# Questions for a Nanobody Facing an Alba-like Domain

The target is a DNA/RNA-binding protein Alba-like domain-containing protein from Dictyostelia, and the sequence here may be one domain of it. The binder is a nanobody, numbered sequentially along the chain shown. Structures and changes in binding alike are computed here; none has been measured.

Target sequence: MKMSNTNNNSADVTVINNTKKIKISSDVSKSLFYFSDLTARFLESEEFVDISGLGKAVSKVITTIDHLSSKNVVNVVKVHTGINSNVELVVRVSKGSGHSEYLKSMEERKSRNPTTNE

Starting design: QVQLVESGGGLVQAGDSLRLSCAASGRTTGQPIAGWFRQALGKEREFVAVIVSSRGKTYYTDSVKGRFTISRDNAKNTVYLQMNSLKPEDTAVYYCARNLFVWDKGKTPGIEYFYWGQGTQVTVSS

Predicted complex (target, then binder):
Amino acid sequence: MKMSNTNNNSADVTVINNTKKIKISSDVSKSLFYFSDLTARFLESEEFVDISGLGKAVSKVITTIDHLSSKNVVNVVKVHTGINSNVELVVRVSKGSGHSEYLKSMEERKSRNPTTNE
Amino acid sequence: QVQLVESGGGLVQAGDSLRLSCAASGRTTGQPIAGWFRQALGKEREFVAVIVSSRGKTYYTDSVKGRFTISRDNAKNTVYLQMNSLKPEDTAVYYCARNLFVWDKGKTPGIEYFYWGQGTQVTVSS
């Protein structure tokens, strides 16, 4: 199954050792909600998803995980430093008990405001 | 103006304990994610510990599991790192990092801001 927001030109998603890795940037055009929704969608078919960020983007990794964890959308499996000349935080997550409810809420938001972006 | 200030570092012997504190100055609130990182001389900054979500789940790098404990006192807006059974390889500058909601001129309400502390030196002699 192909994820609708995954593309060949995106630096947002890679696959490392058969695990999807979402690379969070400090780009202000993409909010924590964009990355939260992307994570939830990948967890529909993936057992694990890695979420990572470099330098200033570490804060967006943390806020994305805090958002998802606060709603039980994910379980945090592992947190570690990536190999890099700058700090890279990598968080591995799995599906939590609130995942289905989150997906329904996400689709409901889009139906109410089809032109609204994150 | 919000700043993170680490304290509690120092020179100790192998096997000793230290407790690091990370206090936030200024008006802040919330239950943010907080963590500790360290940088040894000639090495890259590495992850040590994080407390994730408001429910207080904690995670550690493997080399400190069972020896270090991260905790948070929300009433004091302070994060701690209890470091037991210290080893020479724990020698590093320790940095705290936190997401905080701030009420400050020039900041957008309802947005978390990410802060690093200035670091505190921990030196463990053999």

The site joins a helix to neighbouring strands. In the starting model, the binder's Ile33 lies against Ile62 and Asp66 on the target helix, and its Phe114 against Ser59 and Ile62. Its Tyr59 meets target Val76 and Val79 on the strands, while its framework Phe47 covers Val79, His80 and Leu89. The starting design is the first running best, and each trial is compared with the running best of its moment.

## 1. Trial 1: L100V

Problem: After the L100V replacement in CDR3, does binding to the target go down?

Solution: No, it is predicted to stay level, and the running best keeps Leu100. Neither Leu100 nor Val100 holds a steady contact with the target. Glu44 loses a side-chain hydrogen bond to the backbone of target Ser85, at no evident cost. Probably the swap matters little because both residues are greasy and sit away from the target.

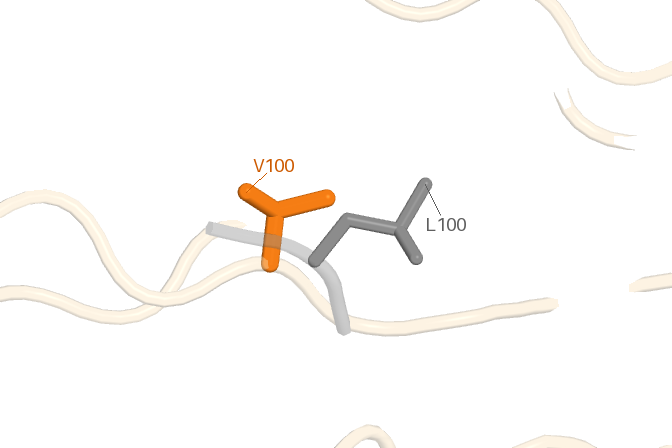
L100V, with the old side chain in gray and the new one in orange, the old binder laid onto the new pose; no target residue is close enough to be drawn. The close-ups each come from a single predicted structure, whose polar contacts are dashed; the text follows the consensus of the predictions, so the two can differ.

## 2. Trial 2: I33V/S53N/R55Y/N99Q

Problem: Does I33V/S53N/R55Y/N99Q improve binding to the target?

Solution: No, the prediction is worse binding, and the running best stands. Before the change, Ile33 touches target Ile62 and Asp66, Arg55 lies against Ser70, Ser53 brushes Asp66, and Asn99 brushes Ser59 and Thr63. The model finds no reliable placement for the variant, so its new contacts cannot be read. Nor can the loss be assigned to any one of the four replacements.

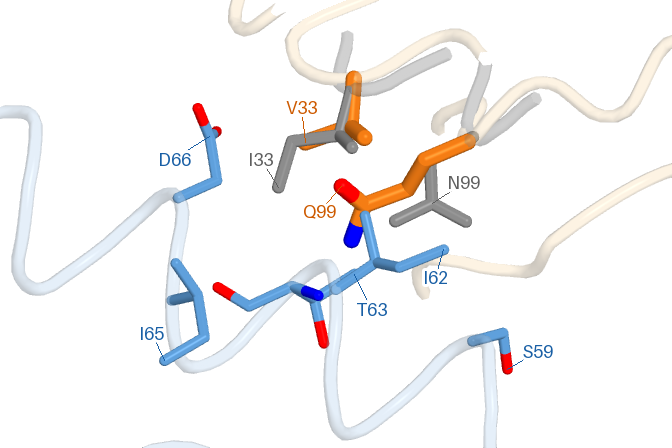
I33V and N99Q, the variant laid onto the earlier design's pose, near target Ser59, Ile62, Thr63, Ile65 and Asp66.

## 3. Trial 3: I33R/R55P

Problem: Is there any binding benefit from I33R/R55P?

Solution: None; the pair is a predicted liability and is not carried forward. Ile33 gives up its place beside target Ile62 and Asp66, and Arg55 its place beside Ser70. Again the variant's pose is not trustworthy. A bulky, charged arginine may suit greasy Ile62 poorly, but R55P changes at the same time and could share the blame.

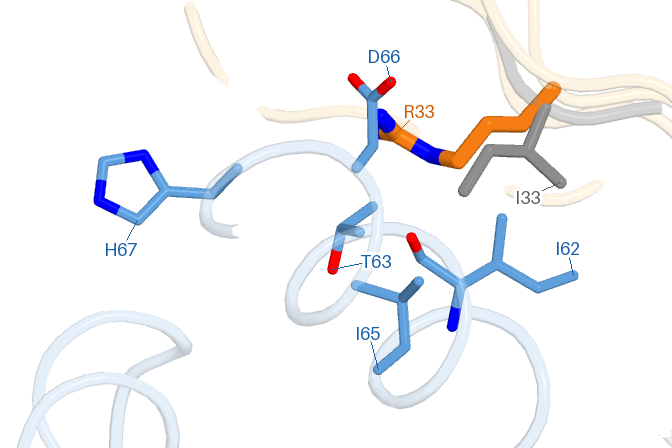
I33R, the variant laid onto the earlier design's pose, near target Ile62, Thr63, Ile65, Asp66 and His67.

## 4. Trial 4: E112Y

Problem: Does the E112Y variant retain, exceed or fall short of the binding of the running best?

Solution: It is predicted to fall short, so Glu112 stays. This CDR3 residue has no steady target contact in the running best, and the model cannot place the tyrosine variant with confidence. The replacement stands alone, so the loss belongs to it, but the contacts do not explain why.

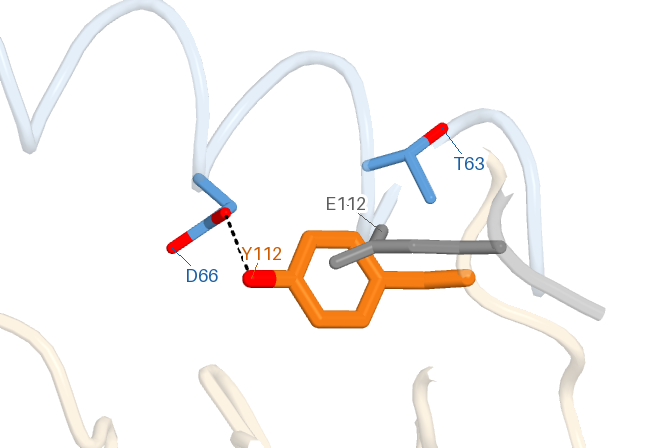
E112Y, with target Thr63 and Asp66.

## 5. Trial 5: V52L/F101Y/P109G/F114M

Problem: With V52L/F101Y/P109G/F114M in place, does binding to the target go down?

Solution: No, it goes up, by a large predicted margin, and this variant becomes the running best. Leu52 now rests on target Asp66 and Tyr101 on Leu32, where Val52 and Phe101 had no steady contact. Gly109 only grazes Ser31. Met114 trades Ile62 for Val58 and keeps Ser59. Elsewhere, Ile33 adds Thr63, and Ser53 gains hydrogen bonds to Asp66 from both its backbone and its side chain, while Glu44 loses its bond to Ser85. Leucine's extra length may help it reach the helix, but the gain belongs to the group.

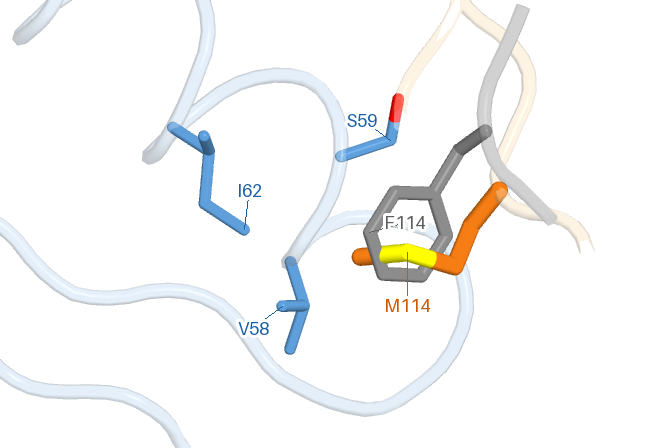
F114M, with target Val58, Ser59 and Ile62.

## 6. Trial 6: S53N/Y101E/W103F/T108Q

Problem: Does S53N/Y101E/W103F/T108Q improve binding to the target?

Solution: No, it is predicted to make binding far worse, and the running best is unchanged. Asn53 keeps the backbone hydrogen bond to target Asp66 but loses the side-chain one. Glu101 loses Tyr101's contact with Leu32. Positions 103 and 108 have no steady contact before or after. A charged glutamate is a likely misfit beside greasy Leu32, though the trial does not isolate it.

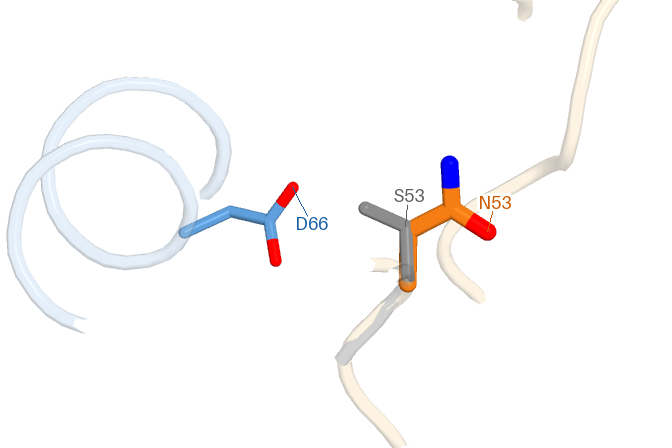
S53N, with target Asp66.

## 7. Trial 7: W103L

Problem: Is there any binding benefit from W103L?

Solution: None is predicted; binding gets worse, and Trp103 remains. Neither Trp103 nor Leu103 makes a steady target contact in these models, so the contacts leave the loss unexplained. Still, this is a single replacement, and the loss is its own.

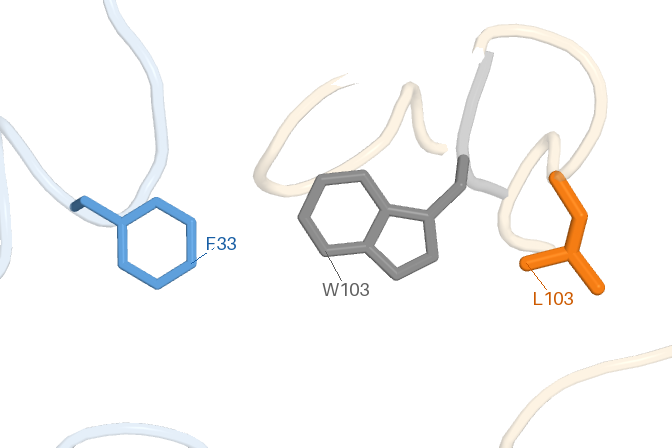
W103L, with target Phe33.

## 8. Trial 8: I33E/S53N/R55Y/Y59D

Problem: Does the I33E/S53N/R55Y/Y59D variant retain, exceed or fall short of the binding of the running best?

Solution: It is predicted to fall far short, and it is set aside. The running best has Ile33 on target Ile62, Thr63 and Asp66, Ser53 hydrogen-bonded to Asp66, Arg55 hydrogen-bonded to Asn72, and Tyr59 on Val76 and Val79. The variant has no dependable pose. Two added negative charges, one facing Asp66 and one facing valines, plausibly hurt, but the four effects cannot be separated.

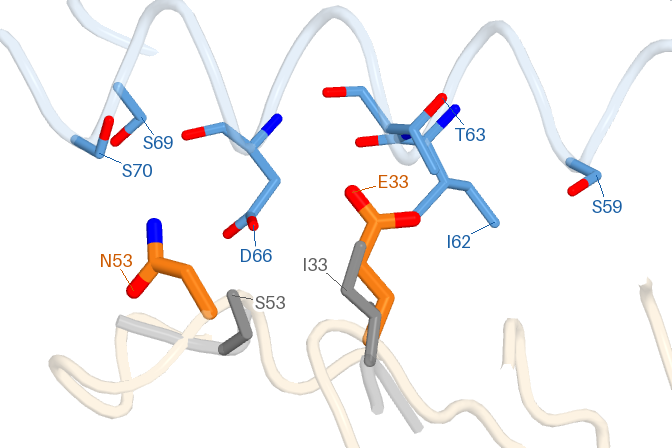
I33E and S53N, the variant laid onto the earlier design's pose, near target Ser59, Ile62, Thr63, Asp66, Ser69 and Ser70.

## 9. Trial 9: N99Y/T108Y

Problem: Once N99Y/T108Y is made, does binding to the target go down?

Solution: No, it is predicted to go up, and the pair joins the running best. Asn99 both touches and hydrogen-bonds target Ser59; Tyr99 gives up that bond but covers Ser59 and Ile62. Tyr108 comes just within reach of Ser31 and Phe33, and the unchanged Trp103 now lies against Phe33. The added aromatic surface probably suits this greasy patch, though the two replacements share the credit.

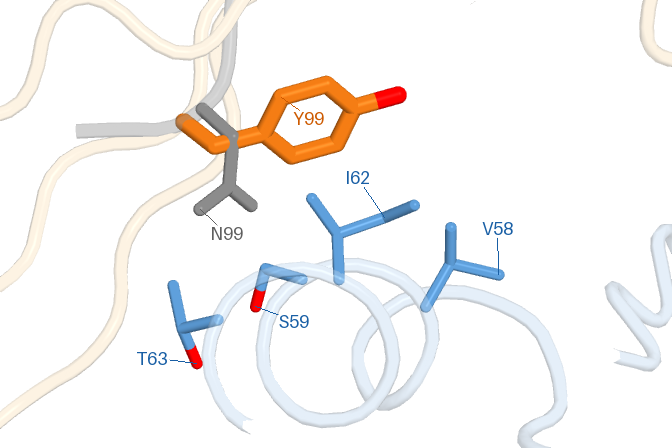
N99Y, with target Val58, Ser59, Ile62 and Thr63.

## 10. Trial 10: Q31N/S53N/Y59M/Y101W

Problem: Does Q31N/S53N/Y59M/Y101W improve binding to the target?

Solution: No, binding is predicted to be far worse, and none of the four is kept. Yet many contacts survive. Met59 still meets target Val76 and Val79 and adds Ile65, while Trp101 still covers Leu32 and Phe33. Ser54 even gains a backbone hydrogen bond to Asp66 and a contact with Ser70. The visible losses are Gln31's light touch on Asp66 and the side-chain hydrogen bond from position 53. These seem too small to explain so large a drop.

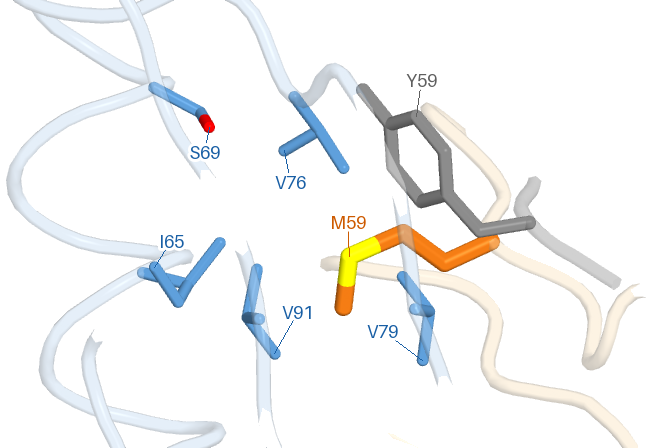
Y59M, with target Ile65, Ser69, Val76, Val79 and Val91.

## 11. Trial 11: Q31G

Problem: Is there any binding benefit from Q31G?

Solution: No benefit and no harm are predicted, and Gln31 stays. Gln31 lightly touches target Asp66, and Gly31 does not. So slight a contact probably contributes little.

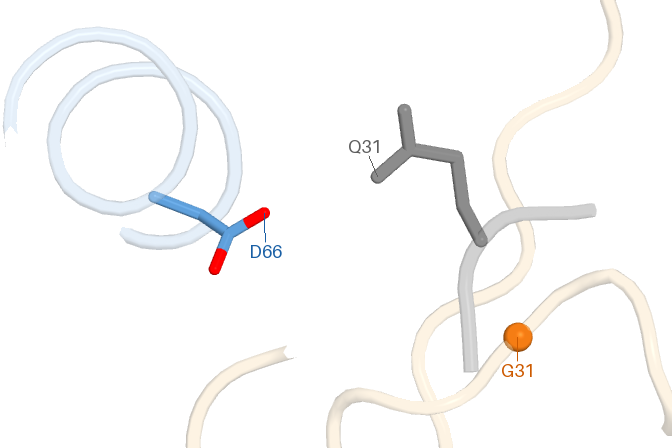
Q31G, with target Asp66.

## 12. Trial 12: Y108K

Problem: Does the Y108K variant retain, exceed or fall short of the binding of the running best?

Solution: It is predicted to retain it, and Tyr108 is left in place. Tyr108 grazes target Ser31 and Phe33, while Lys108 has no steady contact. The tyrosine's touch therefore seems dispensable.

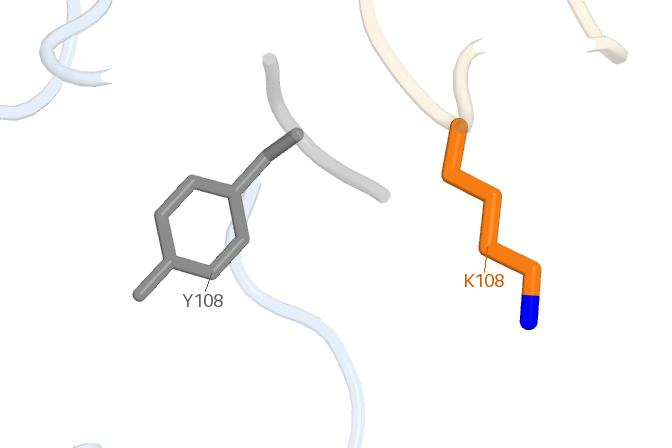
Y108K, the old binder laid onto the new pose; no target residue is close enough to be drawn.

## 13. Trial 13: Q31I/W103Y

Problem: After Q31I/W103Y, does binding to the target go down?

Solution: No, it is predicted to stay level, and the running best does not change. Ile31 loses the faint contact with target Asp66, but Tyr103 still lies against Phe33, as Trp103 does. One aromatic residue probably stands in for another here.

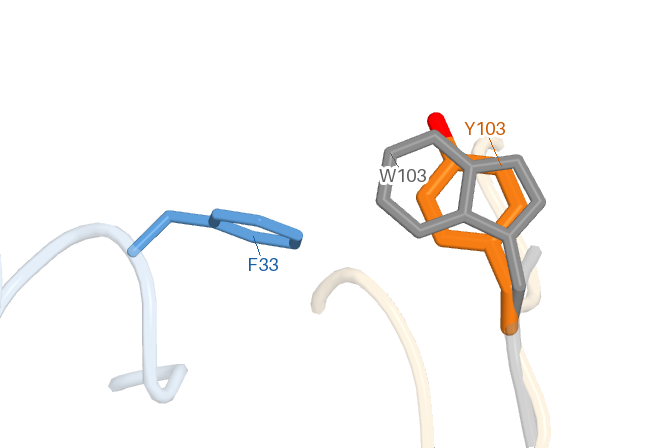
W103Y, with target Phe33.

## 14. Trial 14: I33H/E112H

Problem: Does I33H/E112H improve binding to the target?

Solution: No, the predicted effect is roughly neutral, and the pair is not adopted. His33 keeps Ile33's contacts with target Ile62, Thr63 and Asp66. His112 keeps Glu112's contacts with Lys60 and Thr63 and adds Leu32. Nearby, Ser54 gains backbone and side-chain hydrogen bonds to Asp66 and Tyr99 reaches Val58, but Ser53 loses its backbone bond to Asp66. Gains and losses may roughly cancel.

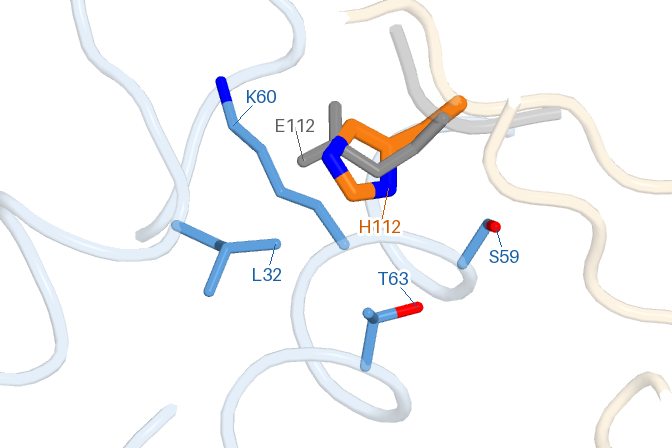
E112H, with target Leu32, Ser59, Lys60 and Thr63.

## 15. Trial 15: Q31N/Y113F

Problem: Is there any binding benefit from Q31N/Y113F?

Solution: Neither benefit nor harm is predicted, and both original residues stay. Asn31 drops the light touch on target Asp66, and Phe113 keeps the light touch on Ser59 that Tyr113 has. The tyrosine's hydroxyl is apparently not needed there.

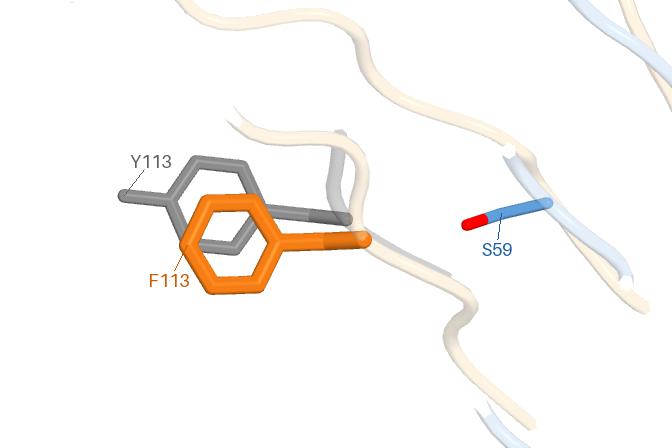
Y113F, with target Ser59.

## 16. Trial 16: Y99V

Problem: Does the Y99V variant retain, exceed or fall short of the binding of the running best?

Solution: It is predicted to exceed it, and Val99 enters the running best. Val99 still rests on target Ser59 and Ile62, as Tyr99 does. Meanwhile Ser54 gains contact with Ser70, and Glu112 gains a hydrogen bond to Thr63. The smaller greasy side chain may let its neighbours settle closer.

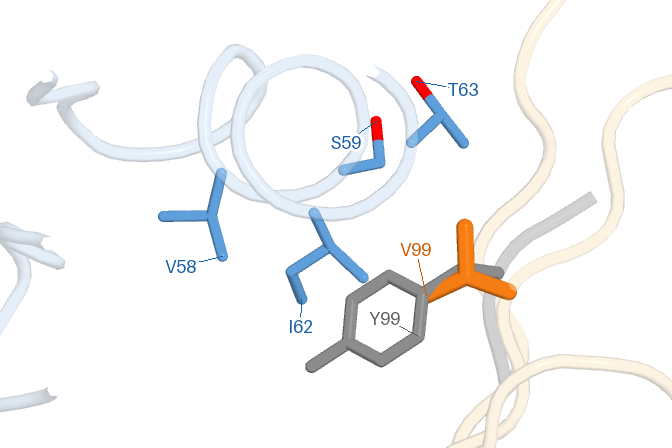
Y99V, with target Val58, Ser59, Ile62 and Thr63.

## 17. Trial 17: L52I/Y101L

Problem: Given L52I/Y101L, does binding to the target go down?

Solution: Yes, far down, by prediction, and the running best holds. Ile52 still lies on target Asp66. Leu101, however, only skims Leu32 and loses Phe33, both of which Tyr101 covers. Losing the aromatic ring is the likelier cause, but the trial does not separate the two replacements.

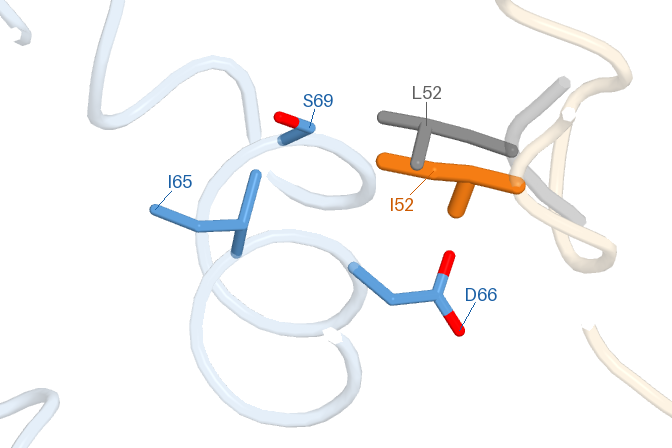
L52I, with target Ile65, Asp66 and Ser69.

## The overall best

The best design overall is the one from Trial 16, predicted to bind far better than the start. It carries V52L, N99V, F101Y, T108Y, P109G and F114M.

Final design: QVQLVESGGGLVQAGDSLRLSCAASGRTTGQPIAGWFRQALGKEREFVAVILSSRGKTYYTDSVKGRFTISRDNAKNTVYLQMNSLKPEDTAVYYCARVLYVWDKGKYGGIEYMYWGQGTQVTVSS

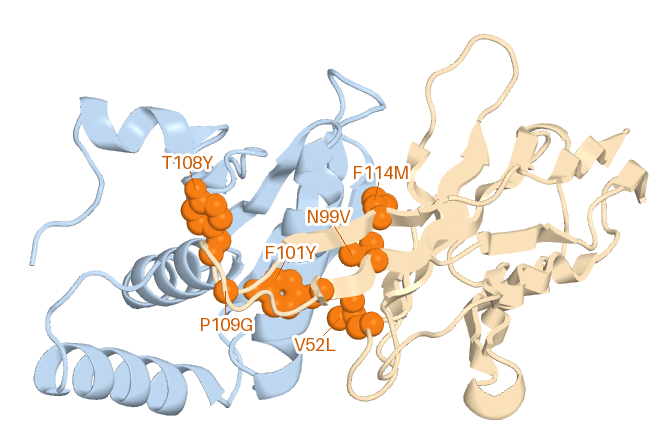
The whole final complex, target in pale blue and binder in pale orange, with the side chains that differ from the start as orange spheres.

## What this target wants from a binder

The predictions favor a greasy centre against the target helix. Position 99 does best with a compact valine on Ser59 and Ile62. Position 33 suits isoleucine; histidine is tolerated in a pair, while valine, arginine and glutamate appear only in losing groups.

Around Leu32 and Phe33, aromatic residues look right. Tyr101 is worth keeping, since glutamate, leucine and tryptophan there all come in losing groups. At 103, tryptophan or tyrosine serves, and leucine alone does harm.

Near Asp66, a small Ser53 can hydrogen-bond, and Leu52 packs alongside. Asparagine at 53 is best avoided, though it is never tested alone. Glu112 sits well by Lys60 and Thr63: tyrosine there hurts, and histidine passes in a pair.

On the strands, Tyr59 covers Val76 and Val79; aspartate and methionine there appear only in losing groups. The framework helps too, with Phe47 on Val79 and Leu89 and Asp62 in a salt bridge with Lys78, though neither is varied here.

Positions 31 and 108 look forgiving, so they are sensible places to change for other reasons. Above all, avoid placing negative charge against the greasy patches or beside Asp66.